The target is a biotin/lipoyl-binding carrier protein from Actinomycetes, possibly one domain of the full protein.

Target sequence: MAEEVRAEIPANVLRIEVEVGQEVKAGQTLVLLESMKMEIPAVPEEPGRVARIAVAAGDVIQEGDLIAVLE

Starting binder, a 90-residue minibinder: SREEAFARIRALGLPEHVFPAARHFALSSDRDERDARQLARLVIRHLRKKNSPEEAERKFREIVEALYEITGDEEDARIMFETYDEVIAQ

The two are predicted to dock like this:
Amino acid sequence: MAEEVRAEIPANVLRIEVEVGQEVKAGQTLVLLESMKMEIPAVPEEPGRVARIAVAAGDVIQEGDLIAVLE
Amino acid sequence: SREEAFARIRALGLPEHVFPAARHFALSSDRDERDARQLARLVIRHLRKKNSPEEAERKFREIVEALYEITGDEEDARIMFETYDEVIAQ
Repeated sequence: MAEEVRAEIPANVLRIEVEVGQEVKAGQTLVLLESMKMEIPAVPEEPGRVARIAVAAGDVIQEGDLIAVLE
Repeated sequence: SREEAFARIRALGLPEHVFPAARHFALSSDRDERDARQLARLVIRHLRKKNSPEEAERKFREIVEALYEITGDEEDARIMFETYDEVIAQ
């Protein structure tokens, strides 16, 4: 039921694009990451409402780290 | 042509956030071994999520070949295939 959005590759977190409580669509940018010398959005596969944001701007994250939970 | 190669990559149905990474990589003048590995890992993850192992391998090979047509960089292609082998061995 709930979707967990996790890092697909190691990255730096540039900024959070959404707020807890916000409704989002599949493919909508939740968090902007930096990897491979470019900006890469972290996105959900399903529409939902942001229940939790587990990262902050400036964080260094690894593959598999939790970014956000949608309900 | 370059645009034909990108069209082939796009036709493979990568997510909207993944295709731009492949395009950026191919057009970048400062891409390096780490960039090639990270791109390969990202592409492999998405292909294996949506495809049988056999189709994921076929699509991955097609993507690497299309990128090579753009870059002419044999080392990047070797690194990406090597990365694929490493990931599937896990």

Every structure and every binding effect described here is computed, and none has been measured in the laboratory.

The starting design is the first baseline, and the first step makes the mutation H17Y in helix 2 of the binder. His17 hydrogen-bonds to the target's Glu8 and packs against its Pro41 and Val43. With tyrosine there, the design ranks worse in the predictions, so the baseline stays as it is. The model no longer places the complex reliably, which leaves no new contacts to read and no clear reason for the loss.

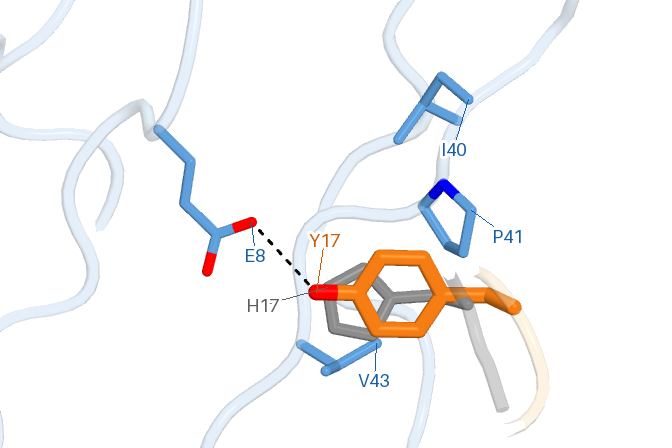
Close-up of H17Y, with the old side chain in gray, the new one in orange and the target's Glu8, Ile40, Pro41 and Val43 in blue. Throughout, dashed lines are the polar contacts of just the one model drawn; the description keeps to bonds found in a majority of the models.

Next comes H24E, one helical stretch further along helix 2. His24 hydrogen-bonds through its side chain to the backbone of the target's Lys37 and packs on Met38. The predicted effect of the mutation is negative, and the histidine is kept. Again the model gives no dependable placement. An acidic side chain might be expected to suit a site beside a lysine, so simple charge does not account for this result.

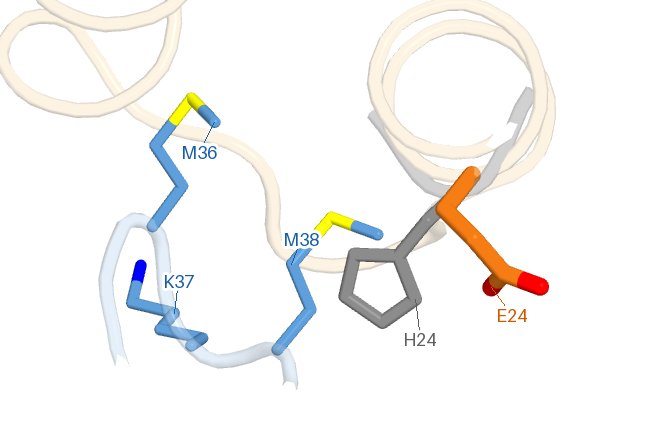
Close-up of H24E beside the target's Met36, Lys37 and Met38.

The third step turns to helix 3 with D35F. Asp35 forms a salt bridge with the target's Lys37. The modelled interface deteriorates when phenylalanine replaces it, and the mutation is dropped. No trustworthy pose shows where the ring would go, but a likely reason is that an uncharged side chain cannot pair with the lysine.

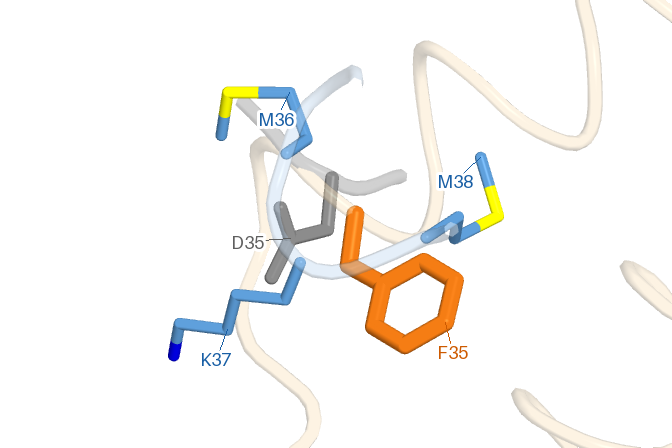
Close-up of D35F beside the target's Met36, Lys37 and Met38.

R41Y, also in helix 3, changes a residue at the edge of the contact area. Arg41 makes only slight contact with the target's Ile9 and Glu63. The tyrosine variant ranks worse, and the arginine remains in the baseline. The new contacts cannot be read with confidence. Losing a positive charge close to the acidic Glu63 may contribute.

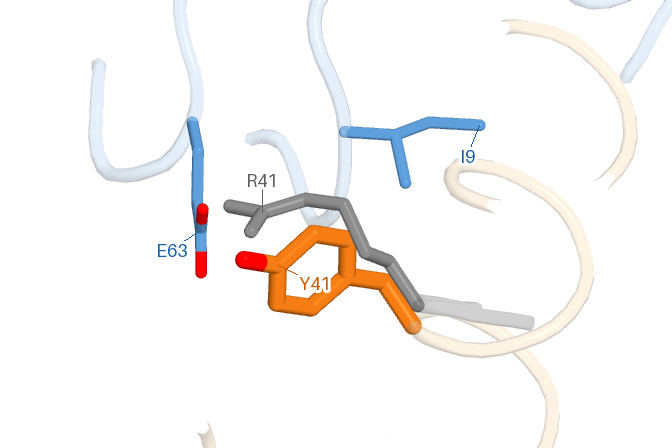
Close-up of R41Y beside the target's Ile9 and Glu63.

The following step makes two mutations together, D30T/D35E. Asp30, in the loop before helix 3, packs on the target's Lys37, while Asp35 holds its salt bridge with the same lysine. The predicted effect of the pair is negative, and neither mutation is carried forward. The complex has no reliable modelled pose. Glutamate keeps the negative charge at position 35 and threonine removes the one at position 30, but the pair was made together, so the loss cannot be assigned to either.

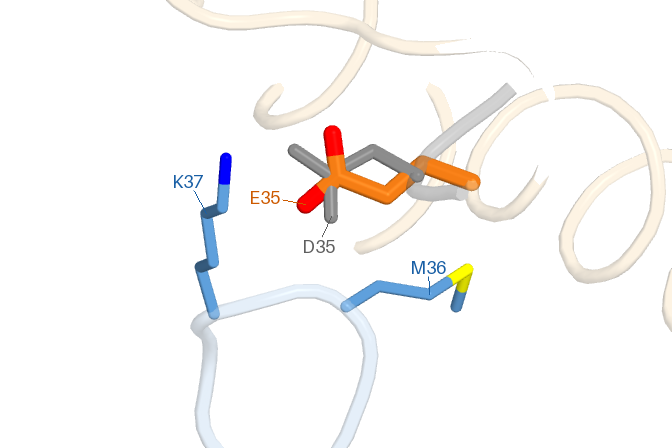
Close-up of the D35E part of D30T/D35E beside the target's Met36 and Lys37.

H24Y returns to helix 2, where His24 still hydrogen-bonds to the backbone of the target's Lys37 and packs on Met38. With tyrosine, the design ranks worse than the baseline, which is left unchanged. The pose is too uncertain to show what the tyrosine touches, and the contacts offer no explanation.

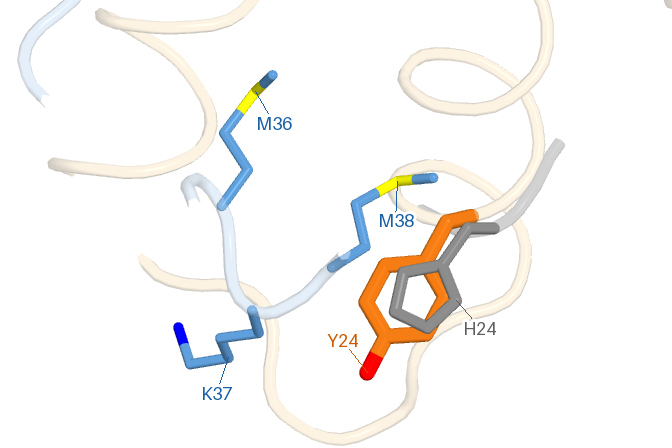
Close-up of H24Y beside the target's Met36, Lys37 and Met38.

P20D is a mutation near the middle of helix 2. Pro20 makes only a marginal contact with the target's Met38. The modelled interface improves, and P20D becomes part of the baseline. Yet Asp20 makes the same marginal contact, while two contacts elsewhere disappear: His17 no longer packs on Val43, and Arg45 no longer hydrogen-bonds to the backbone of Glu8. The contacts therefore do not explain the gain.

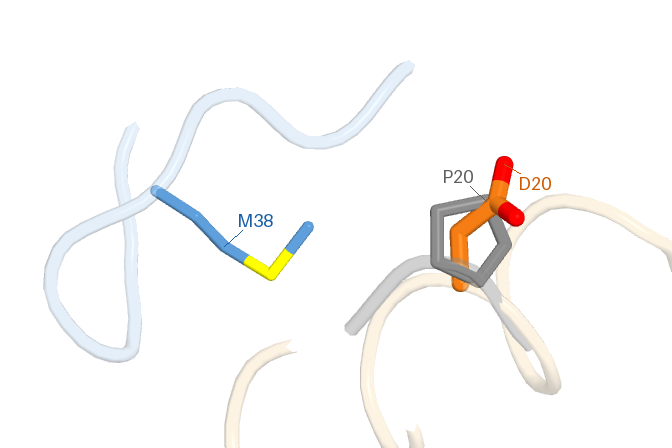
Close-up of P20D beside the target's Met38.

H17Y is now made on the baseline that carries P20D. Here His17 hydrogen-bonds to the target's Glu8 and packs on Pro41. This time the predicted effect is positive, and Tyr17 joins the baseline. The tyrosine keeps the hydrogen bond to Glu8 and the packing on Pro41, and it adds packing on Ile40. Its larger aromatic surface probably suits these nonpolar neighbors, while its hydroxyl group keeps it able to hydrogen-bond. The same mutation ranked worse on the starting design, so its value appears to depend on the surrounding sequence.

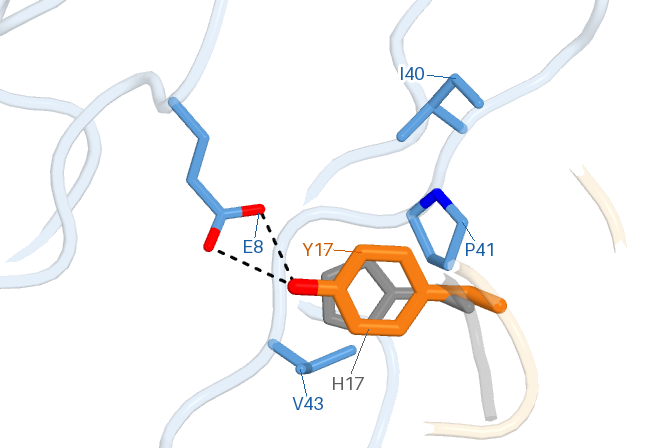
Close-up of H17Y on the P20D background, beside the target's Glu8, Ile40, Pro41 and Val43.

Attention moves to helix 3 with L42F. Leu42 packs on the target's Glu8. The phenylalanine variant ranks far worse, and Leu42 stays. This happens although Phe42 packs on more of the target, namely Glu8, Ile9, Met36 and Ile40, and although Gln38 gains a hydrogen bond to Ser35. In exchange, Tyr17 loses its packing on Ile40 and Gln38 loses its packing on Pro10. The larger ring may be displacing its neighbors, an inference that fits these losses.

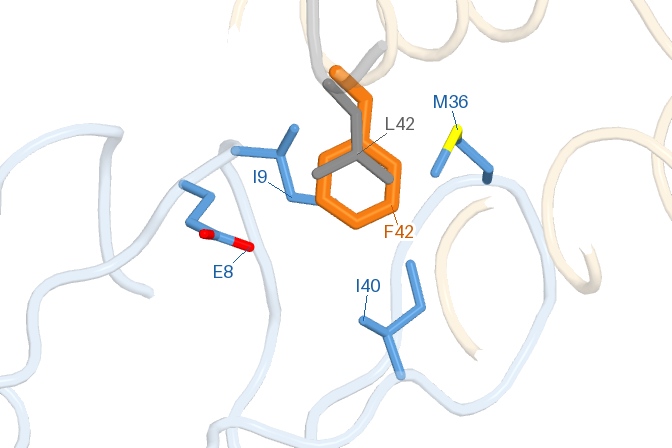
Close-up of L42F beside the target's Glu8, Ile9, Met36 and Ile40.

L42H tests a polar ring at the same position, where Leu42 packs on Glu8. The modelled interface deteriorates greatly, and the leucine is retained. No dependable pose remains to show the histidine's contacts. A plausible reason is that histidine, being more polar, is a poorer fit than leucine beside the nonpolar Ile9 and Met36.

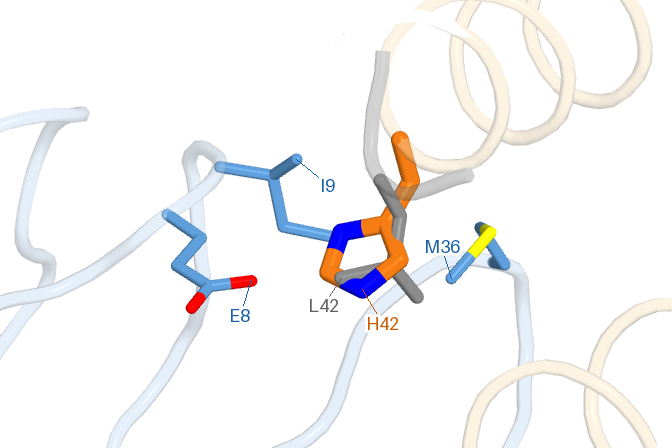
Close-up of L42H beside the target's Glu8, Ile9 and Met36.

The double mutation L12A/H24E combines a site away from the interface with one inside it. Leu12, in helix 1, has no steady contact with the target, and His24 now packs on Lys37 and Met38. Together the two mutations rank better than the baseline, and both are carried forward. Ala12 still has no steady target contact, while Glu24 packs on Met38 but no longer on Lys37. The contacts do not account for the improvement. H24E alone ranked worse on the starting design, but the background has since changed, so the gain cannot be credited to either mutation.

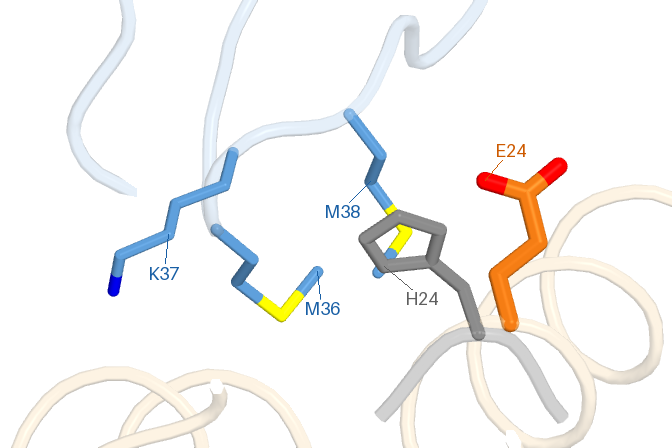
Close-up of the H24E part of L12A/H24E beside the target's Met36, Lys37 and Met38.

L42F is made once more, now on the baseline containing Ala12 and Glu24. Leu42 again packs on the target's Glu8. The predicted effect is negative, and the leucine is kept. Phe42 reaches Glu8, Ile9, Met36 and Ile40, Arg45 gains packing on Glu63, and Lys49 gains a salt bridge with Glu8. Tyr17, however, again loses its packing on Ile40. Crowding by the larger ring remains a reasonable inference, and the added contacts evidently do not make up for it in the prediction.

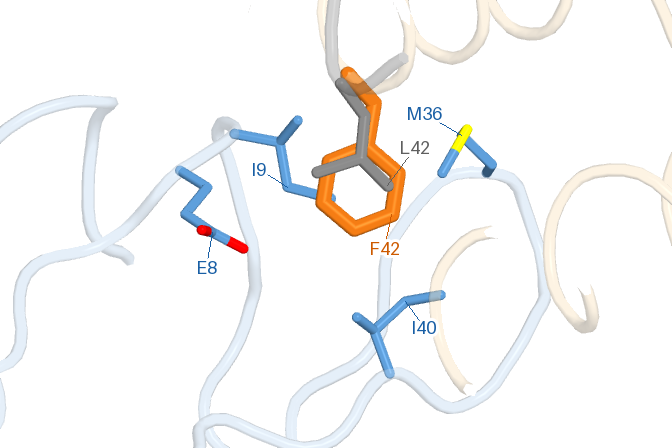
Close-up of L42F on the background with Ala12 and Glu24, beside the target's Glu8, Ile9, Met36 and Ile40.

L42Y/K49Y places two tyrosines on helix 3. Leu42 packs on the target's Glu8, and Lys49 forms a salt bridge with its Glu45. The pair ranks far worse, and the baseline does not change. Tyr42 packs on Glu8, Ile9, Met36 and Ile40, while Tyr49 hydrogen-bonds to Glu45 and packs on it. Asp35 gains packing on Lys37, but Tyr17 loses both its hydrogen bond to Glu8 and its packing on Ile40. Tyr49 also gives up the positive charge that paired with Glu45, though the joint result does not show which mutation costs more.

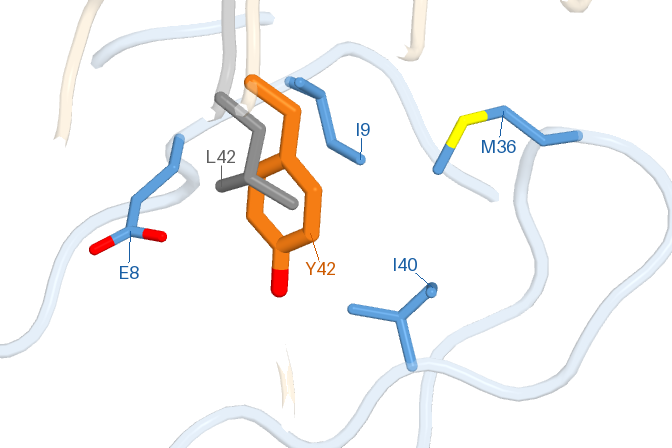
Close-up of the L42Y part of L42Y/K49Y beside the target's Glu8, Ile9, Met36 and Ile40.

D35T probes the acidic position in helix 3 by itself. Asp35 packs on the target's Met36 and forms a salt bridge with Lys37. The modelled interface deteriorates greatly, so Asp35 is kept. Thr35 still packs on Met36, but the salt bridge is gone. Since that is the only listed contact to change, the lost charge pairing is the likely reason.

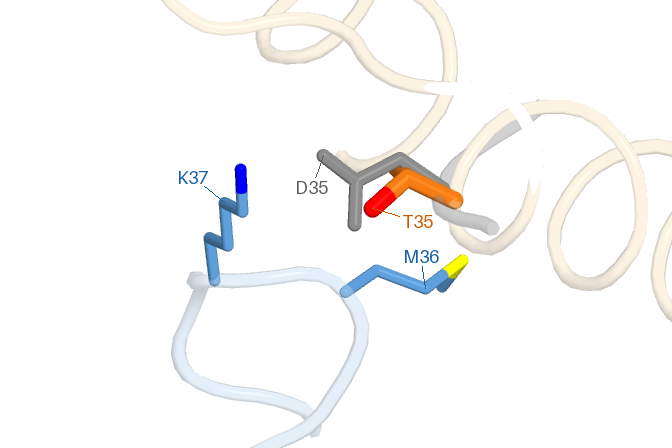
Close-up of D35T beside the target's Met36 and Lys37.

E24P/D35R changes both sides of the same region. Glu24 packs on the target's Met38, and Asp35 packs on Met36 while pairing with Lys37. The predicted effect is strongly negative, and both mutations are dropped. No reliable pose emerges. Arginine would set one positive charge against another at Lys37, which may well contribute, but the proline's share cannot be separated.

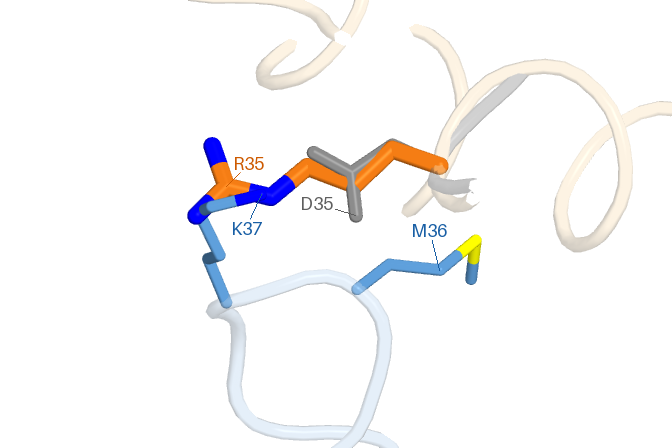
Close-up of the D35R part of E24P/D35R, laid onto the earlier design's pose, beside the target's Met36 and Lys37.

S28Q is a mutation in the loop after helix 2. Ser28 has no steady contact with the target. The glutamine variant ranks better, and Gln28 enters the baseline. Its side chain now hydrogen-bonds to the backbone of both Met36 and Lys37. The likely reason is length: glutamine is polar like serine but reaches further.

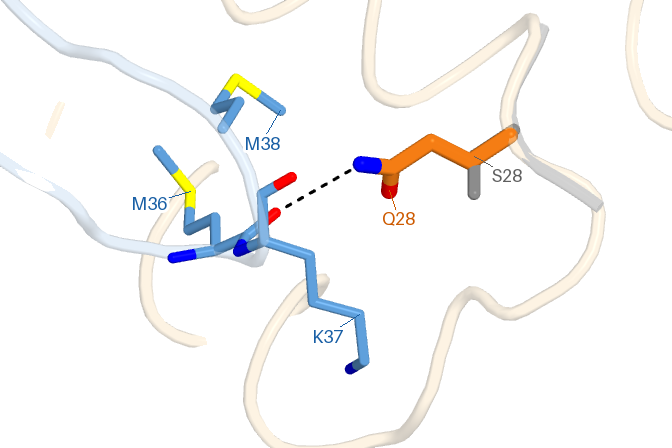
Close-up of S28Q beside the target's Met36, Lys37 and Met38.

This last baseline is the best design overall, and it ranks far better than the starting design in the predictions. It carries L12A, H17Y, P20D, H24E and S28Q.

Final binder: SREEAFARIRAAGLPEYVFDAAREFALQSDRDERDARQLARLVIRHLRKKNSPEEAERKFREIVEALYEITGDEEDARIMFETYDEVIAQ

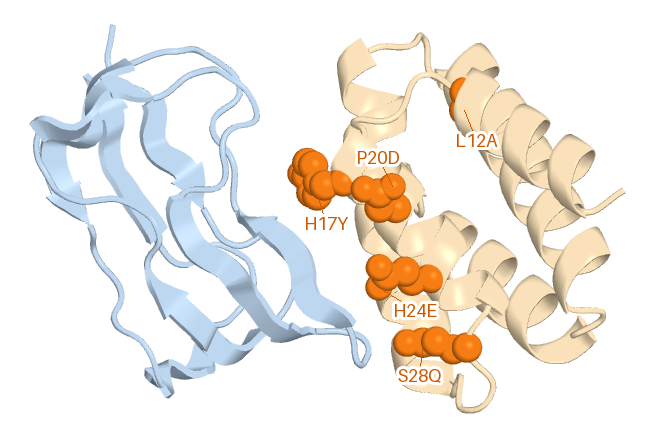
The whole final complex, with the target in pale blue, the binder in pale orange and the side chains that differ from the start shown as orange spheres.

What this target wants, as far as the predictions show, begins with negative charge facing Lys37, the lysine of the Met-Lys-Met motif that carries the cofactor in this protein family. Aspartate at position 35 is the best-supported choice: losing its charge is costly when tested alone, whereas glutamate there was tried only alongside D30T and remains unresolved. Asp30 and Asp32 also contact Lys37 in the final model. At position 28, a polar side chain long enough to reach the backbone of Met36 and Lys37 is favored.

Position 42 favors leucine, a compact nonpolar residue. Aromatic replacements gain contacts there yet rank worse, so a longer contact list is no guarantee of a better prediction. Position 17 favors tyrosine against Glu8, Ile40 and Pro41, but only on the later background. Asp20 is favored without a visible reason, and Glu24 is supported only together with Ala12.

Around the edge, the target's acidic Glu45 and Glu63 call for positive charge: in the final model Lys49 pairs with Glu45, and both Arg41 and Arg45 pair with Glu63. The predictions favor keeping these, and advise against uncharged or positive residues at position 35 and bulky or polar rings at position 42.